Shaping an antibody Fv against a bacterial ferredoxin

The starting design is an antibody Fv that sits on a ferredoxin from Bacteria candidate phyla, with VH making most of the contacts and VL holding one edge. All structures and binding effects described here are computed, not measured.

Target: MQETRLEVKHDYCIHCGVCVMMQFADNKDGKKVIKPDLPKEQFALAENCCPVGAIVQVACGDESKENK

Starting design: VH: QVQLVQSGAEVKKPGSSVKVSCKASGGNFRRSLLSWVRQAPGQGLEWMGWIVALVGVPNYAQKFQGRVIITADESSNTAYMELNSLKSEDTAVYYCAKVVVREVRVGGKPEPSLETIWGQGTMVTVSS VL: DIVLTQTPLSLPVSLGDQASISCRSSQSLLDSDDDIDLHWYLQKPGQSPKLLIYKVSNRASGVPDRFSGSGSGTDFTLKISRVEAEDLGVYFCSQDSTDGTLTFGAGTKLELK

Folding the sequences together gives this model.
């Protein structure tokens, strides 16, 4: 089974802080960064808490986005 | 299209409470961030708080902490703002508003485009 | 707590004039390296506020090219290259903090001489 992670699309983020308040993310260097130990069962809630859809699920190193 | 329709004007006595509704149509209410902003006559804008309906936990401006209750009802696509212990200085137009980020293509690349949607406003008059 | 100070509070103009409105923050808005969440709104008489400029310099959809925004740090400016009658009203700057709280400037009334 393919491993996945969450990441924040920085240029879509409006900095509302909901994800930090819900403890899915931290503020690091002015950016929202998903906690690395976030359990997979919380991924759907973490994605959906973002009112602008800036939190997305991506594959962990098994596929390259550069290859399209 | 996204639309926010608010409840009608209210006249209240000091010490009472008011609850203003904001019904959303279009868009995804569950994931919406809905803000409440007021404007006293002849004055500027004052943020009161916001809620994301899915999360259900509001964020309040410090000035209104303890007097305001913001809720969302997913079954009716309606947000509510309740302000307690009303005083004459609470006379204002109360707005709900939401932020929408759309994706647009600029030179073939996806880019964000930010918009805001405002309700029509609800006049609340607090008088003896 | 960030305070936004707008100047002037009233700006009388003739149609066709250039107009410039200042918004100064009590603290630098550069805490985020990539974005500054400073926005501009216009409220026409009897209407709800409308977003004009977001994140310092981006025009919202449908906003004419005569509107431009600029600035960094603590000093931000909204410019109108040629004022039209539909531009009259009150202009507000706003900022979003990283915890999602908002503040507004007191407003600048653009009005005919």

Numbering is sequential along each chain. Binder residues carry VH or VL; unlabelled residues belong to the target. VH W50, L54 and V55 cover a helical patch that includes V18, M21, M22, L45 and C49. VH L33 rests on C16 and P51, while CDR-H3 gathers around Y12 and I14. VL D37 meets H15. Each mutant is compared with the reference, the best design so far.

The first mutant is VH S32K + V57P, at residues that graze P51 and M21, respectively. The pair appears detrimental to predicted binding. No reliable pose emerges, so the cause is uncertain, though proline may distort CDR-H2.

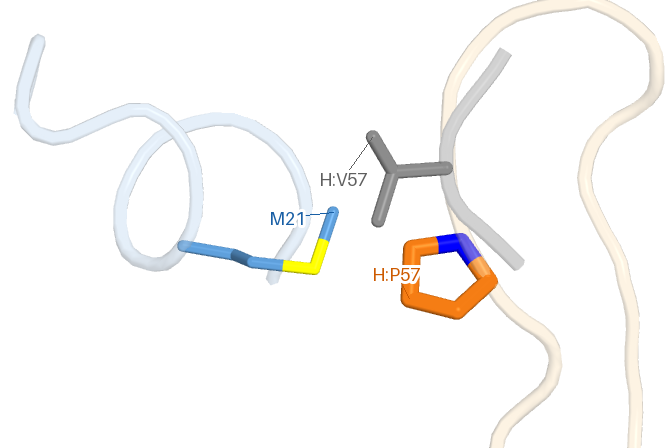
VH V57P near target M21, with the old side chain gray, the new one orange and target residues blue. These views use one predicted model apiece and draw its polar contacts as dashes; some don't hold up in repeat predictions, and the text doesn't count them.

In VH L54F + V55T, the leucine lies against L45 and N48, and the valine against M22 and C49. With these edits, predicted affinity holds steady. VH F54 also reaches C49, while VH T55 only brushes V18 and M22. Gain and loss may cancel.

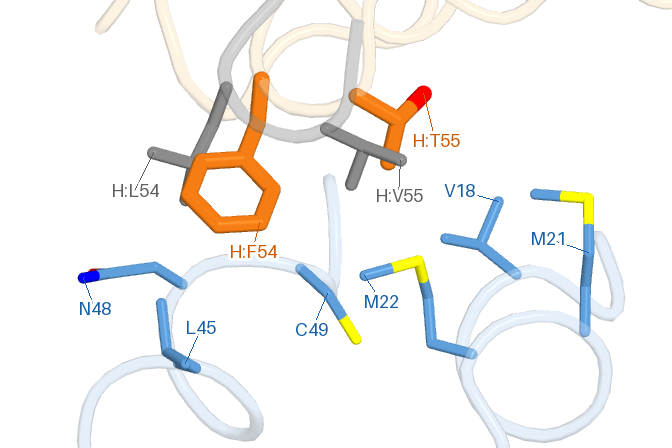
VH L54F + V55T with target V18, M21, M22, L45, N48 and C49.

VH V101T + VL S32T changes a valine packed against Y12 and target V52, and a serine with no lasting contact. Judged against the reference, it confers diminished binding in the model. The pose is unresolved, but a hydroxyl plausibly suits this nonpolar spot less than the methyl it replaces.

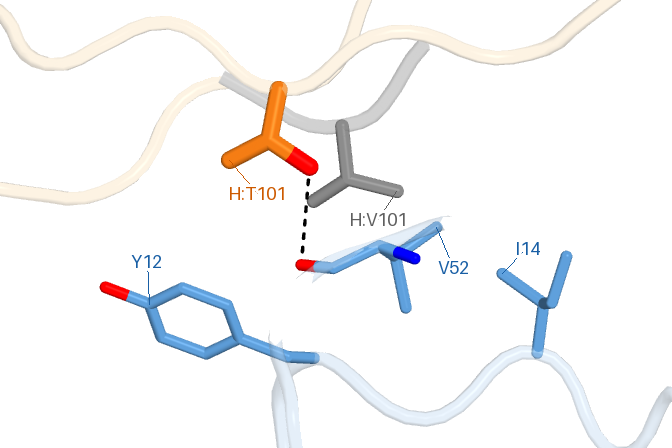
VH V101T beside target Y12, I14 and V52.

VL D33V + D99S removes aspartates that skim D29 and C16, respectively. It has essentially no effect on predicted binding. Neither replacement holds a contact, suggesting that these charges contribute little.

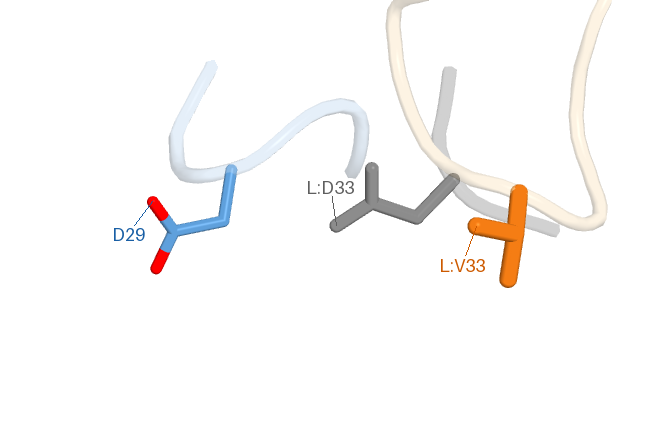
VL D33V near target D29.

VH L33G + VL D37Y replaces the leucine on C16 and P51 and the aspartate on H15. The combination appears harmful to computed binding. It cannot be placed confidently; glycine may leave a cavity, or tyrosine may crowd H15.

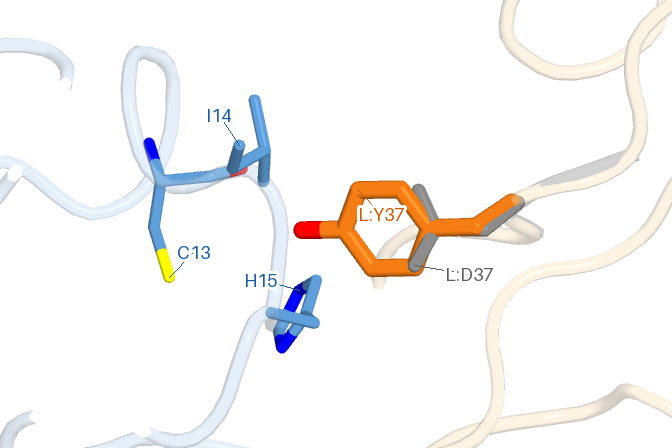
VL D37Y, laid onto the reference pose, with target C13, I14 and H15.

VL S32T + T98I alters the free serine and a threonine lightly touching H15, G17 and K32. The modelled affinity stays about level. VL I98 packs against N27 and G30 and hydrogen-bonds to K32 through its backbone, with no evident net gain. VL T32 just grazes D29, and its tolerance here points to VH V101T as the earlier liability.

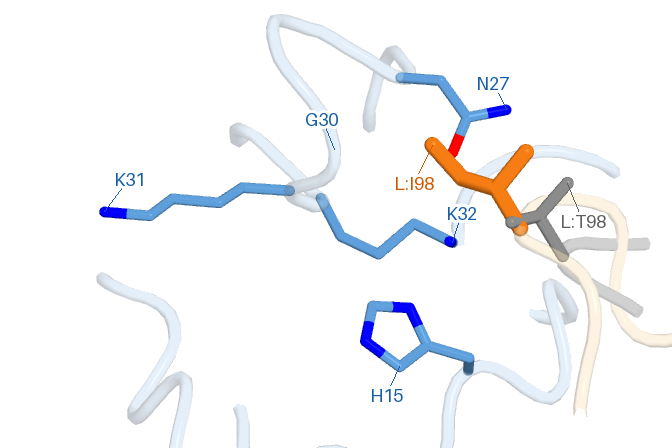
VL T98I with target H15, N27, G30, K31 and K32.

In VH E103T + VL D34G, the glutamate packs on and hydrogen-bonds to Y12, while the aspartate brushes K31. Relative to the reference, predicted binding is weaker. With no dependable pose, the loss cannot be traced to either edit.

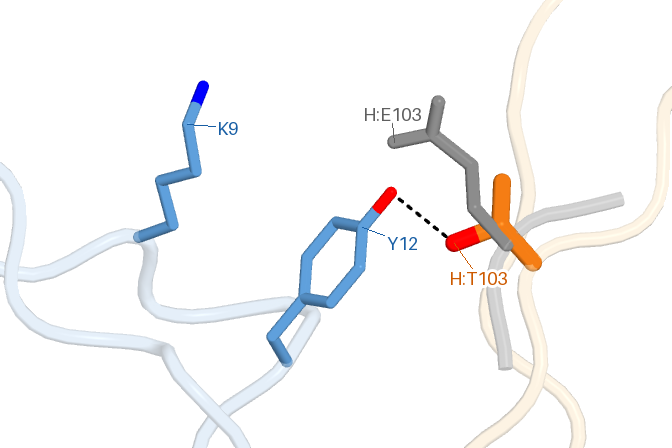
VH E103T near target K9 and Y12.

VH V52M + VL D37Q changes a valine that scarcely reaches V18 and C49, and the aspartate on H15. It greatly improves predicted binding and becomes the reference. VH M52 packs against V18, C49 and P51, probably filling hydrophobic space that valine left open. VL Q37 stays on H15 without the charge. New hydrogen bonds join VL K55 to the D11 backbone and the VL G100 backbone to that of H15, although VH R31 loses its bond to C50. Methionine offers the clearer explanation, but either edit may contribute.

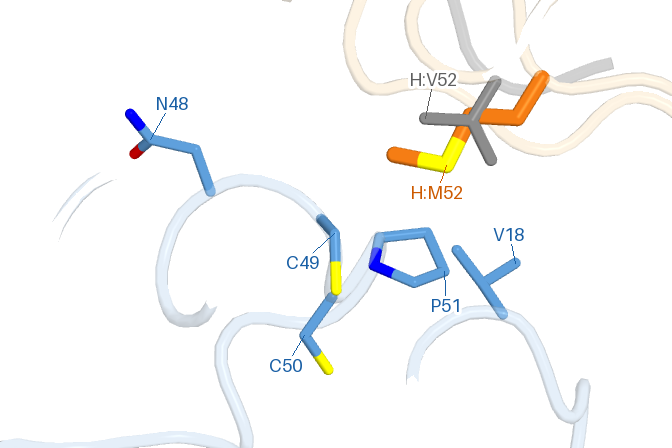
VH V52M among target V18, N48, C49, C50 and P51.

VH M52K + VL S32K replaces that methionine and a serine now skimming K31. The pair appears strongly detrimental to predicted binding. VH K52 hydrogen-bonds to the backbone of N48 and C49 but loses P51, and VL K32 lies against D29. The new bonds probably cannot repay the cost of placing a charge among nonpolar groups.

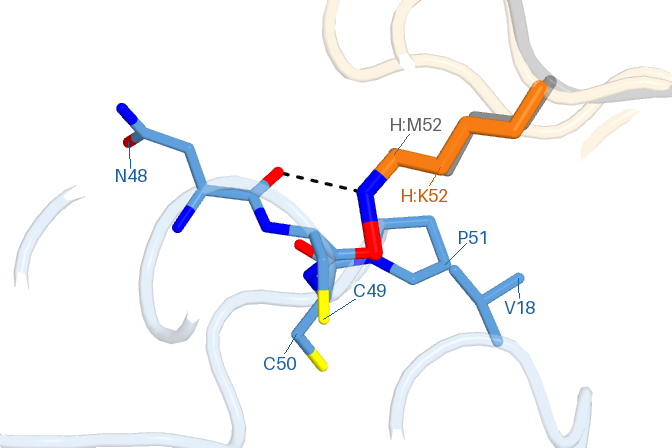
VH M52K with target V18, N48, C49, C50 and P51.

VH M52Y + VL K55R revisits the methionine and changes a lysine bonded to the backbone of D11 and C13. Computed affinity falls. VH Y52 keeps methionine's partners and bonds to the N48 and C49 backbone, but VH L54 loses L45, and VL R55 holds D11 without C13. A rigid ring may displace its neighbours where a flexible chain fits.

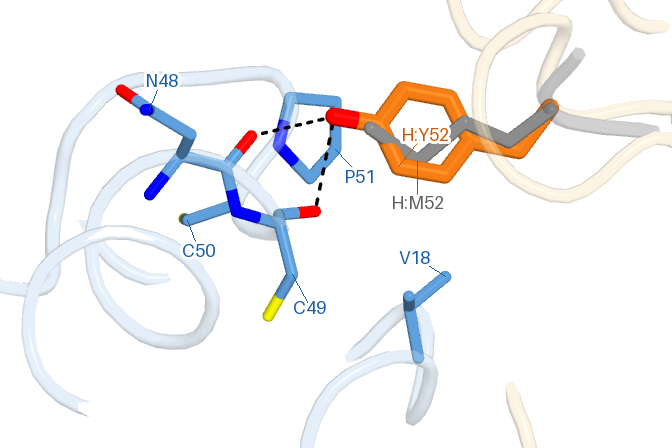
VH M52Y with target V18, N48, C49, C50 and P51.

VH L33A + V101L shrinks the residue on C16 and P51 and enlarges the one on Y12 and target V52. Against the reference, it confers much poorer predicted binding. No trustworthy pose results, but both sites may require a close match in size.

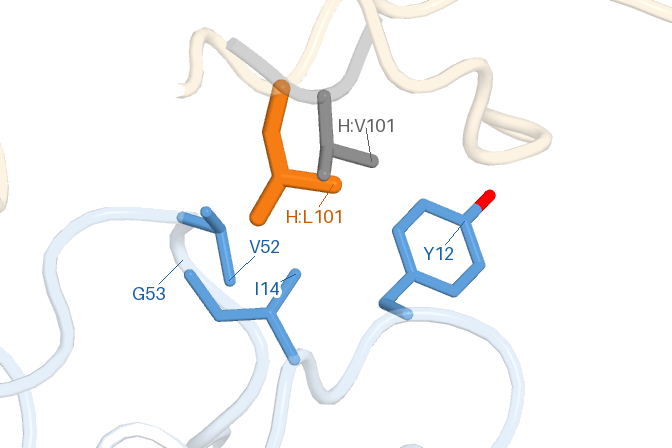
VH V101L, laid onto the reference pose, with target Y12, I14, V52 and G53.

VL D96N + T98E edits CDR-L3, where the aspartate barely reaches I14 and the threonine's backbone bonds to K32. It improves predicted binding and is carried forward as the reference. VL N96 hydrogen-bonds to the backbone of I14 and H15, while VL E98 keeps the K32 bond and packs on N27. An amide can donate hydrogen bonds where a carboxylate cannot, which may explain the gain, though the edits are not separated.

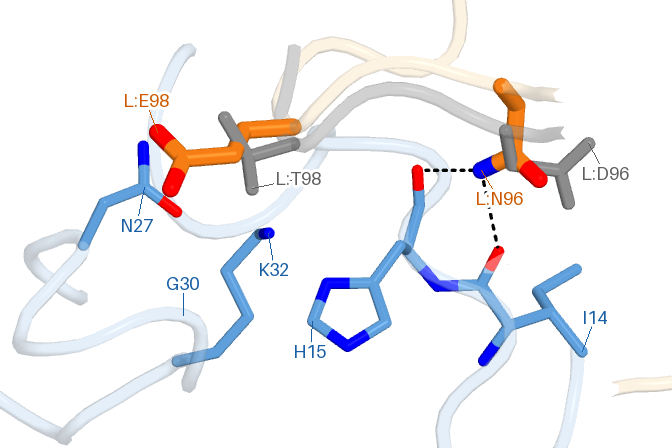
VL D96N + T98E with target I14, H15, N27, G30 and K32.

VL D33G + D34G strips side chains that have no steady target contact. It appears inconsequential for predicted binding. The glycines also stay clear of the target, so this stretch of CDR-L1 is probably peripheral.

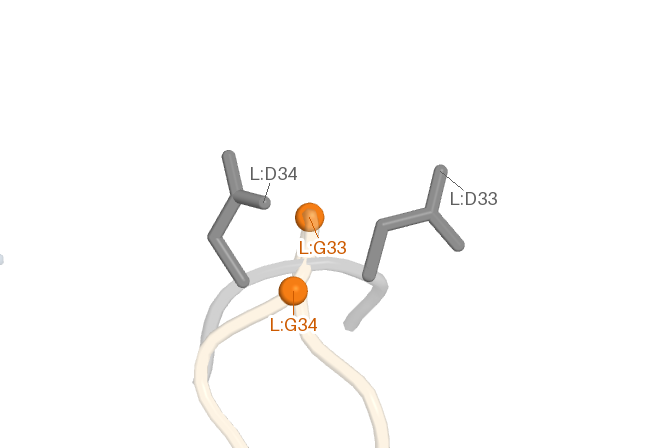
VL D33G + D34G, with no target residue close enough to draw.

VH E111K + VL D31K reverses charges at the rim, the first grazing Y12 and the second D29 and G30. Expected affinity holds steady. The lysines merely brush Y12 and G30, presumably remaining solvated. VL K55 loses its backbone partners H10 and C13 without apparent cost.

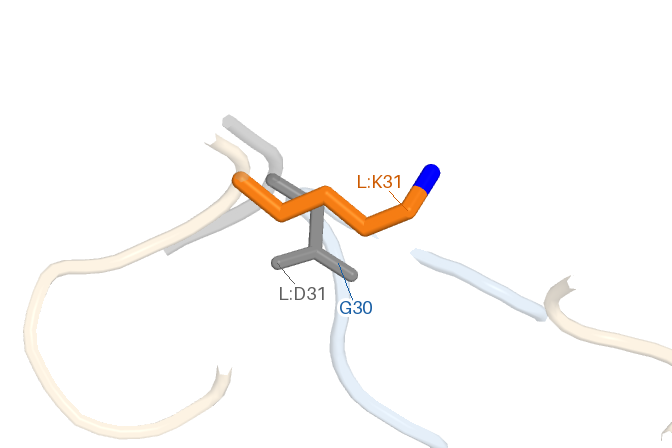
VL D31K near target G30.

VH L33I + P112F changes the leucine on C16 and P51 and a proline against D11 and Y12. Compared with the reference, modelled binding is greatly diminished. VH I33 adds V18, but VH F112 retains only Y12, VH V99 leaves I14 and VH V55 leaves M21. Altered branching or loss of proline's rigidity may shift the fit.

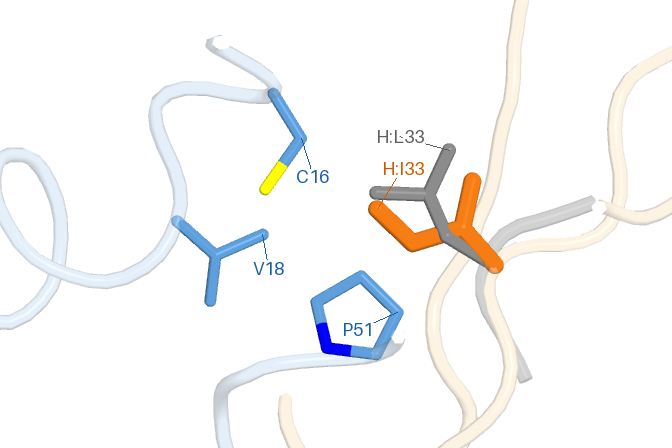
VH L33I with target C16, V18 and P51.

VH P112G + VL E98D replaces the same proline and shortens the glutamate on N27. It sharply weakens predicted binding. VH G112 makes a backbone hydrogen bond to Y12 but gives up the packing, and VH E103 stops packing there too. VL D98 keeps K32 but loses N27. A looser CDR-H3 is a plausible cause, alongside the shorter VL side chain.

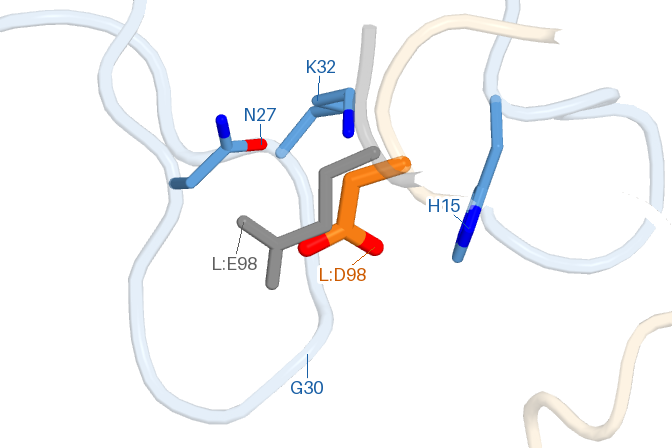
VL E98D with target H15, N27, G30 and K32.

VH V101W + VL E98N changes the valine on Y12 and target V52, and again the glutamate on N27. It appears highly detrimental to computed binding. VH W101 keeps valine's partners, but VH E103 no longer packs on Y12, nor VH P112 on D11. VL N98 trades N27 for a hydrogen bond to H15. The bulky indole may push CDR-H3 out of place.

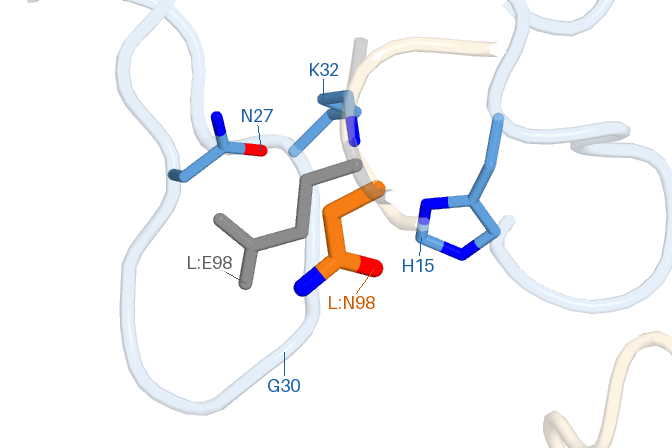
VL E98N with target H15, N27, G30 and K32.

VH E103T + VL D99N alters the glutamate on Y12 and an aspartate skimming H15, C16 and G17. Predicted affinity is about unchanged. VH T103 preserves the Y12 hydrogen bond without the packing, VL N99 bonds to N27, and VL D33 forms a salt bridge with K31. VH E103T and VL D34G have thus each been tolerated in other company, and their earlier joint loss remains unexplained.

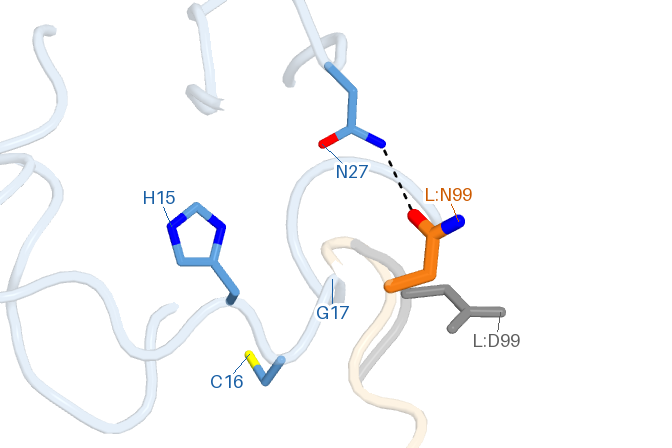
VL D99N with target H15, C16, G17 and N27.

The best design carries VH V52M and VL D37Q + D96N + T98E. It is predicted to bind far better than the start, with moderate confidence in the modelled interface.

Final design: VH: QVQLVQSGAEVKKPGSSVKVSCKASGGNFRRSLLSWVRQAPGQGLEWMGWIMALVGVPNYAQKFQGRVIITADESSNTAYMELNSLKSEDTAVYYCAKVVVREVRVGGKPEPSLETIWGQGTMVTVSS VL: DIVLTQTPLSLPVSLGDQASISCRSSQSLLDSDDDIQLHWYLQKPGQSPKLLIYKVSNRASGVPDRFSGSGSGTDFTLKISRVEAEDLGVYFCSQNSEDGTLTFGAGTKLELK

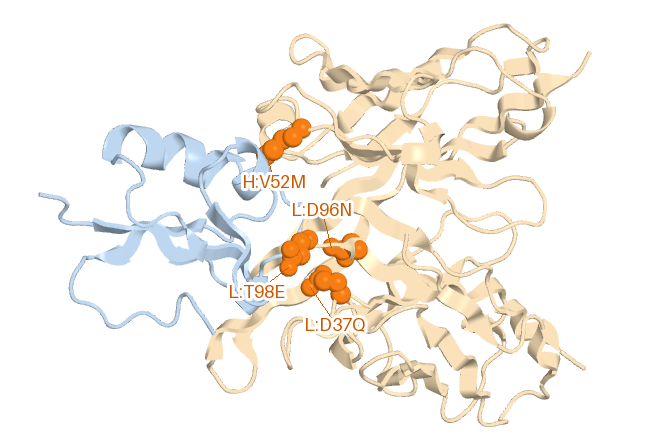
The final complex, with the target pale blue, the binder pale orange and side chains that differ from the start as orange spheres.

Because the edits come in pairs, preferences at single positions are inferences. The predictions favor a closely fitted hydrophobic VH surface: flexible methionine at VH 52 against V18, C49 and P51, leucine at VH 33 on C16 and P51, and VH W50, L54 and V55 over the helical patch. Around Y12 they favor compact VH V101 and rigid VH P112, with a hydrogen-bonding side chain at VH 103.

On the polar side, they favor neutral amides at VL 37 and 96, facing H15 and the neighbouring backbone, and glutamate at VL 98 reaching N27. Charge changes at the rim offer little. They disfavor a charge or large ring at VH 52, reshaping VH 33 or 101, and replacing VH P112, even when the substitution brings a new hydrogen bond.